The target is an Actinomycetes protein of peptidase inhibitor family I36, possibly a single domain of it. Its site combines hydrophobic strand residues, exposed backbone and loops bearing glycines and acidic side chains.

Target sequence: MASLAIPACASGWLCLWEDANGGGRRLIFQSEGWQSLVPYGFERKTSSWRNNQPCSDAAILGDGAGGVLNLGDCAYGASMGSWDNRAVDVGA

Starting antibody Fv: VH: EVQLVESGGGLVQPGGSLRLSCAASGFTIKNYNMNWVRQAPGKGLEWVANIRFFGDRTYYVDSVRGRFTISRDNAKNSLYLQMNSLRAEDTAVYYCARDEKRKKKDYGFYIGYWGQGTLVTVSS VL: DIQMTQSPSTLSASVGDRVTITCRASQSIHSNLAWYQQKPRKAPKLLIYKASSLQSGVPSRFSGSGSGTEFTLTISSLQPDDFATYYCQQDYITPQTFGGGTKVEIK

The predicted pose of the binder on its target:
């Protein structure tokens, strides 16, 4: 059973996980600007996220086809619904 | 001051085409995500299309996908909507709209500036 | 797509009344919600972003609250300039869908 606790993500970072509820491999991002997830082997693998950047800093995921998911500041997405395993790039 | 001025609306028969233009001033269009939003007479707002400044990626509502094309010309500081295969349900006022940009980030999806709109009527 | 349900569709009120408009999302959108005001034959105007942040130049009698799936726009003391139609919009996932609108009319 997946944990219900908010998974660890260091202050100032955006965290993406391969599995729901902060499970599996984790990537972390701090730099501004769009980046491809391909070099990290994470294209179409993100299933949960936590945006622990300052609470005025949104982040986004893109699907490569114009679709966007807005990762709200100071928020956690334990699952991603229609965006599960969809993201190919990230803007932190 | 930021201004968005739409043009190109008019009366057209079903199956026809129109090209809407939006002249932007007071900012550089290439640095912002741009939208078309429409409002049928007496109805609510419907988002239609978006072009993102990063990567020139586009997104369309399902009802117009394959028929409408959003584009921009950075040299003319202008946004366009090419509308083909028009249907009666496309009748609306079309607004050019700019997403609000938080500092230098591409992360605002709420609309800070709207044009006054241009009316498209699709009728036989 | 995220469905935005706005209520009431029409509201009659007098100058000075406290007015509350509700917007409900079909799934959590966290605080990714904006409110717009639209007067007849005019373009919409942004009032509130991020559920509760007041846009520059908007009177302080407007306020927004809520997170997750339930949101409210409140006008603390309705003024003659506030008779208009109000729309919520989620900005969490493309397409950024709007609520159906709430028309605030003179009682």
């Amino acid at each position: 059973m997946a944990s219900l606790a908010i998974p660890a993500c260091a202050s100032g970072w955006l965290c993406l996980w391969e599995d729901a509820n902060g499970g599996g491999r984790r990537l972390i991002f701090q730099s501004e600007g769009w980046q491809s997830l391909v070099p990290y082997g994470f294209e179409r693998k993100t299933s949960s996220w936590r945006n622990n950047q300052p609470c005025s800093d949104a982040a986004i995921l893109g699907d490569g086809a114009g679709g966007v998911l807005n990762l709200g500041d100071c928020a956690y997405g334990a699952s991603m619904g229609s965006w599960d395993n969809r993201a190919v790039d990230v803007g932190a | 001051e930021v201004q968005l001025v739409e043009s190109g609306g008019g009366l057209v028969q079903p199956g026809g085409s129109l090209r809407l233009s939006c002249a932007a001033s007071g900012f550089t269009i290439k640095n912002y995500n741009m939208n078309w939003v429409r409002q049928a007479p007496g109805k609510g707002l419907e988002w239609v299309a978006n072009i993102r400044f990063f990567g020139d990626r586009t997104y369309y509502v399902d009802s117009v996908r394959g028929r409408f094309t959003i584009s921009r010309d950075n040299a003319k500081n202008s946004l366009y909507l090419q509308m083909n295969s028009l249907r009666a349900e496309d009748t609306a006022v079309y607004y050019c709209a700019r997403d609000e940009k938080r500092k230098k980030k591409d992360y605002g999806f709420y609309i800070g500036y709207w044009g006054q709109g241009t009316l498209v009527t699709v009728s036989s | 797509d995220i469905q935005m349900t706005q209520s009431p569709s029409t509201l009659s009120a007098s100058v000075g009344d406290r007015v509350t408009i509700t917007c409900r999302a079909s799934q959590s959108i966290h605080s990714n919600l904006a409110w717009y005001q639209q007067k007849p034959r005019k373009a919409p105007k942004l009032l509130i972003y991020k559920a509760s942040s007041l846009q520059s130049g908007v009177p302080s009698r407007f306020s927004g609250s809520g997170s997750g799936t339930e949101f409210t726009l409140t006008i603390s003391s309705l003024q003659p300039d506030d008779f208009a139609t109000y729309y919520c919009q989620q900005d969490y996932i493309t397409p950024q869908t709007f609520g159906g609108g709430t028309k605030v009319e003179i009682k």

Numbering runs sequentially along each chain, without an antibody scheme. All structures and outcomes here are computed, and none was measured in an assay.

At the start, CDR-H2 meets target W34, D89 and the G64–G67 loop, while CDR-H3 reaches target E32 and the stretch around D57. The light chain lies mainly along target V68–N70.

## Mutant 1: heavy Y59R

Heavy Y59R scores far below the starting design. The CDR-H2 tyrosine rests against target G66 and G67, whereas the arginine mutant cannot be placed reliably. A flat ring probably suits this exposed glycine backbone better than a flexible, charged chain.

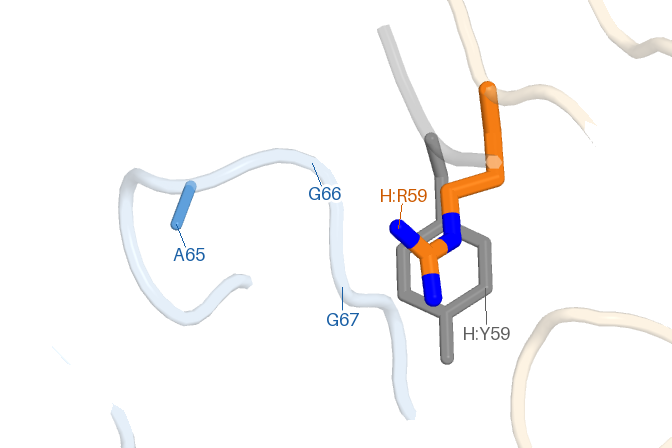
Heavy Y59R beside target A65, G66 and G67, with the old side chain gray, the new one orange and target residues blue. Each close-up shows one of several predicted models, with close polar atoms joined by dashes; the text goes by what most predictions agree on, which may be fewer bonds.

## Mutant 2: heavy F54Y/G108Y

With heavy F54Y/G108Y, computed binding goes up, making this the current lead. Heavy Y54 retains the contact with target W34 and extends to D89, while heavy Y108 meets target A58 where glycine had no lasting contact. Elsewhere in CDR-H3, K103 gains a salt bridge to target D57, and K105 and Y107 gain hydrogen bonds to the target backbone. Replacing glycine may steady the loop, but neither edit is tested alone.

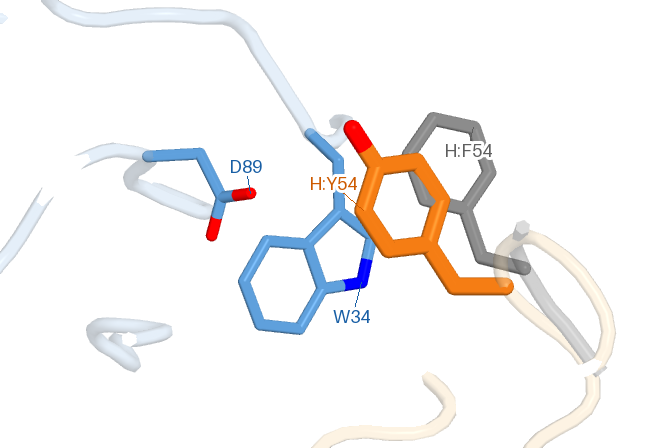
Heavy F54Y with target W34 and D89.

## Mutant 3: heavy K105R

Heavy K105R is inferior to the current lead by the score. The lysine touches target E32, forms a salt bridge with D57 and hydrogen-bonds to the A58 backbone. Arginine holds none of these despite its matching charge, suggesting that its broader tip fits poorly.

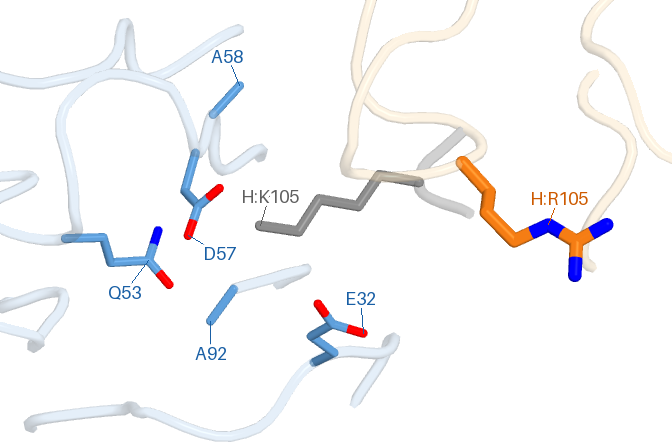
Heavy K105R among target E32, Q53, D57 and A58.

## Mutant 4: heavy F109V

Heavy F109V is predicted to be very damaging. The CDR-H3 phenylalanine leans on target V68, and with valine no dependable complex emerges. The shorter, branched side chain probably cannot reach that hydrophobic surface.

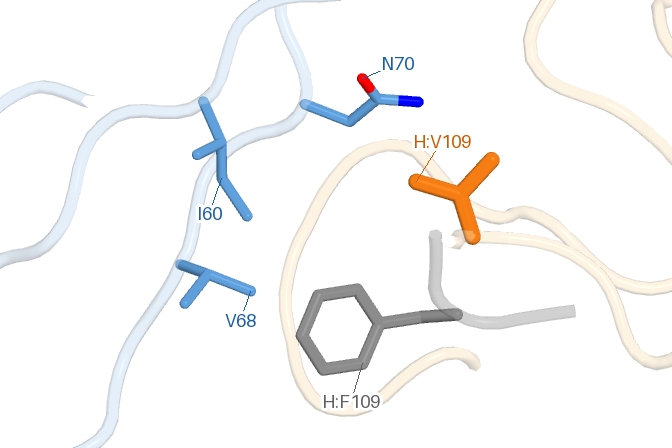
Heavy F109V near target I60, V68 and N70.

## Mutant 5: heavy Y54V/K104R/D106K

Computed binding goes down with heavy Y54V/K104R/D106K. Heavy R104 gains a salt bridge to target E32, but heavy V54 loses target D89, and heavy K106 trades a hydrogen bond to target W34 for contact with D57. Neighbouring CDR-H3 hydrogen bonds also disappear. Together, these losses seem to outweigh the added attraction to an acidic surface.

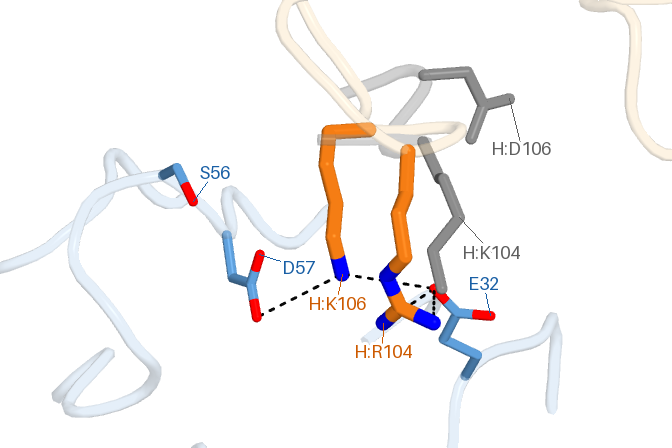
Heavy K104R/D106K near target E32, S56 and D57, with the old binder laid onto the new pose.

## Mutant 6: heavy Y54G, light T94D

Heavy Y54G with light T94D scores far below the current lead, and its placement is uncertain. Glycine removes the ring that meets target W34 and D89. In CDR-L3, T94 hydrogen-bonds to the target V68 backbone, and aspartate would replace its donor hydroxyl with a negative charge. Either change could be responsible.

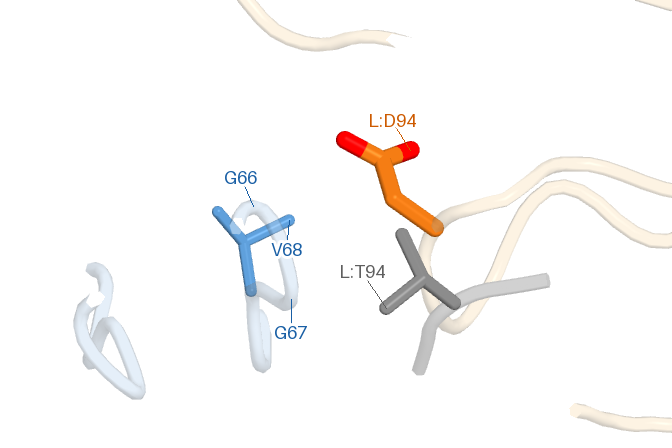
Light T94D alongside target G66, G67 and V68.

## Mutant 7: light K50T

Light K50T is predicted to be highly advantageous and joins the current lead. This CDR-L2 edit gives up a salt bridge to target D73, which threonine only grazes. Meanwhile, heavy Y54 gains a hydrogen bond to target D89, heavy Y108 bonds to the target A58 backbone, and heavy F109 reaches target N70. The shorter side chain may let the whole Fv settle more favorably.

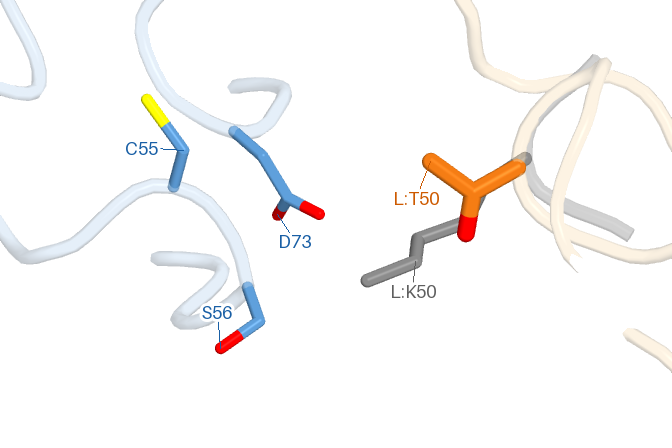
Light K50T with target C55, S56 and D73.

## Mutant 8: heavy Y54W/Y59W, light Y92I

Heavy Y54W/Y59W plus light Y92I is far inferior by the score, with no trustworthy binding geometry. The original tyrosines cover target W34 and D89, G66 and G67, and L69 and N70, respectively. Tryptophans may crowd CDR-H2, and isoleucine may cover the strand less well, but the effects cannot be separated.

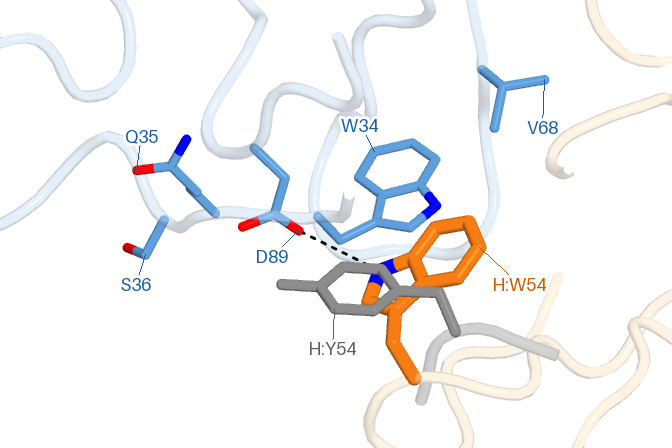
Heavy Y54W near target W34, Q35, S36, V68 and D89.

## Mutant 9: heavy Y108F, light I93L

Heavy Y108F with light I93L is predicted to be harmful. Phenylalanine still touches target A58 but loses the hydrogen bonds to the S56 and A58 backbone, and heavy Y54 loses its bond to target D89. Leucine keeps isoleucine's contacts with target L69 and W83, though its different shape could also matter.

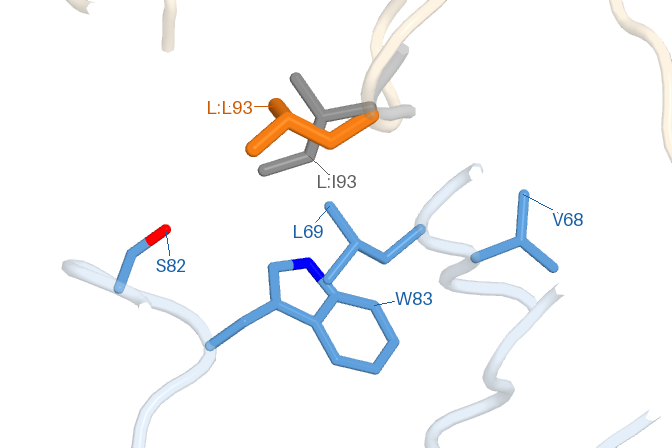
Light I93L beside target V68, L69, S82 and W83.

## Mutant 10: heavy K105E, light I93M

Computed binding goes down sharply with heavy K105E and light I93M. Glutamate loses lysine's bonds to target Q53, D57 and A58, and only brushes E32. Methionine preserves contact with target L69 and W83, so charge repulsion at heavy 105 is the likelier cause.

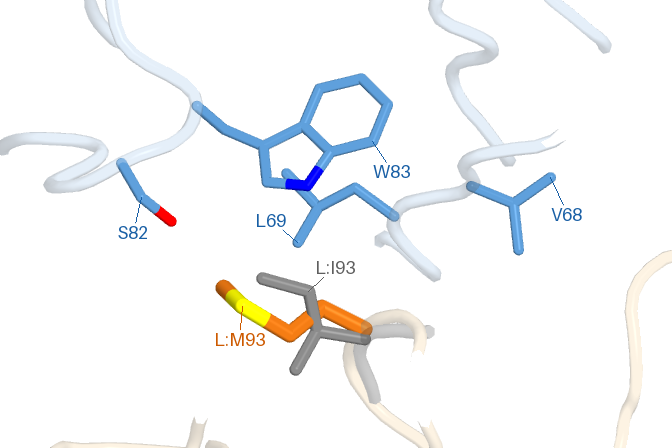
Light I93M beside target V68, L69, S82 and W83.

## Mutant 11: heavy Y54F/Y107F/Y108I

Heavy Y54F/Y107F/Y108I scores far below the current lead and yields no reliable complex. Each replaced tyrosine makes hydrogen bonds: heavy Y54 to target D89, heavy Y107 to the target G33 and A92 backbone, and heavy Y108 to the target S56 and A58 backbone. Stripping their hydroxyls together plausibly removes polar anchors that hydrophobic contact cannot replace.

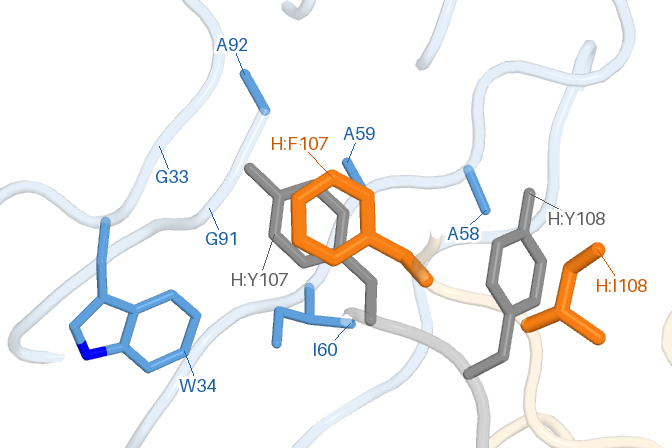
Heavy Y107F/Y108I among target G33, W34, A58, I60 and A92.

## Mutant 12: heavy Y54W/T58N, light D91T

Heavy Y54W/T58N with light D91T is predicted to be very harmful. Tryptophan lies against target W34 and Q35 but abandons D89. Heavy 58 and light 91 have only marginal target contact before and after, which points toward heavy 54, although indirect effects on loop shape remain possible.

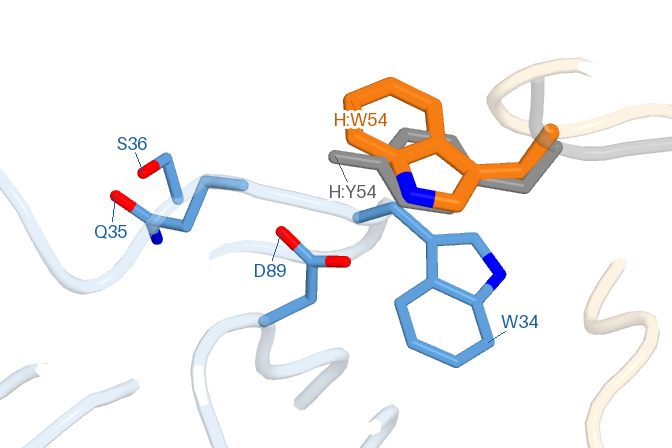
Heavy Y54W with target W34, Q35, S36 and D89.

## Mutant 13: heavy K105A

Heavy K105A sends computed binding steeply down, leaving the Fv without a well-defined position. Alanine has neither the reach nor the charge that lysine brings to target E32, Q53, D57 and the A58 backbone. Given that arginine also scores lower, this spot appears to need lysine's shape as well as its charge.

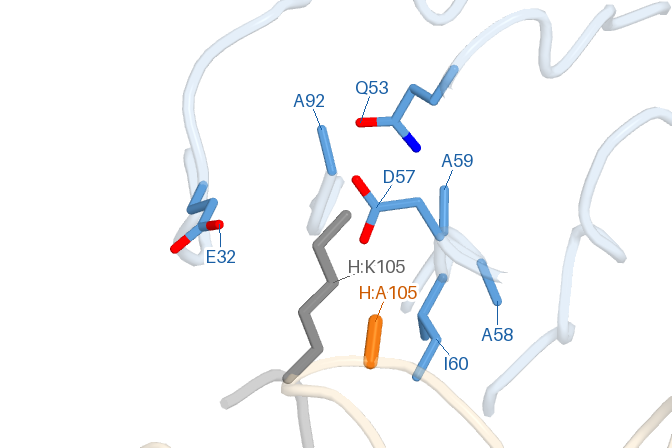
Heavy K105A among target E32, Q53, D57 and A58.

## Mutant 14: heavy Y108H, light N32S/I93M

Heavy Y108H with light N32S/I93M is superior by the score and becomes the current lead. Histidine stays against target A58 without tyrosine's hydrogen bonds, serine in CDR-L1 keeps the hydrogen bond to target N70, and methionine still meets target L69 and W83. The light D91 backbone gains a bond to target N70, but that also happens in the lower-scoring mutant 9. The contacts do not clearly explain this gain.

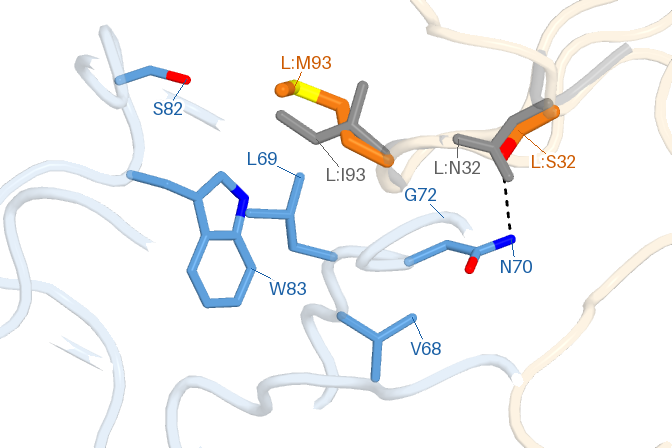
Light N32S/I93M near target L69, N70, G72 and W83.

## Mutant 15: heavy Y54V, light M93Y

Heavy Y54V with light M93Y is predicted to be severely damaging, and no convincing pose results. Valine cannot supply tyrosine's hydrogen bond to target D89, while a rigid ring at light 93 may fit against target L69 and W83 less easily than flexible methionine.

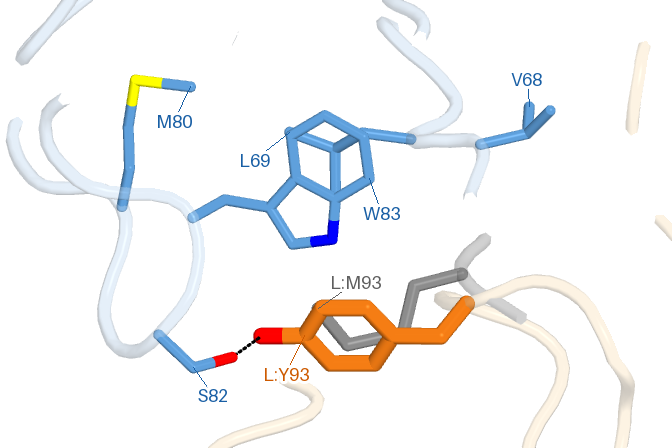
Light M93Y near target L69, M80, S82 and W83.

## What the predictions favor

The best design overall is mutant 14, which scores far above the start. Relative to that sequence, it carries heavy F54Y/G108H and light N32S/K50T/I93M.

Final sequence: VH: EVQLVESGGGLVQPGGSLRLSCAASGFTIKNYNMNWVRQAPGKGLEWVANIRFYGDRTYYVDSVRGRFTISRDNAKNSLYLQMNSLRAEDTAVYYCARDEKRKKKDYHFYIGYWGQGTLVTVSS VL: DIQMTQSPSTLSASVGDRVTITCRASQSIHSSLAWYQQKPRKAPKLLIYTASSLQSGVPSRFSGSGSGTEFTLTISSLQPDDFATYYCQQDYMTPQTFGGGTKVEIK

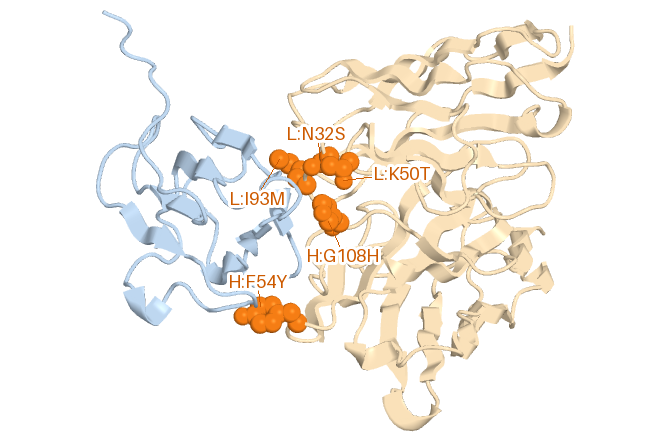
The final complex, with the target pale blue, the binder pale orange and side chains that differ from the start as orange spheres.

On the heavy chain, the predictions favor aromatic residues: Y59 over the target's glycine loop, F109 against target V68, Y54 spanning target W34 and D89, and Y107 bonding to the target G33 and A92 backbone. Heavy K103 and K105 pair with target D57, and heavy R57 with target D89, though of these only K105 is tested. A polar ring at heavy 108, beside target A58, features in every improved design.

On the light chain, they favor backbone hydrogen bonds from D91, Y92 and T94 to the target V68–N70 strand, a nonaromatic hydrophobic residue such as methionine at 93, and threonine over lysine at 50, even at the cost of a salt bridge.

The clearest things to avoid are arginine, glutamate or alanine at heavy 105, arginine at heavy 59 and valine at heavy 109. Shrinking or enlarging heavy Y54 and stripping hydroxyls from interface tyrosines to leave nonpolar side chains also look unfavorable, though that evidence comes only from combined edits.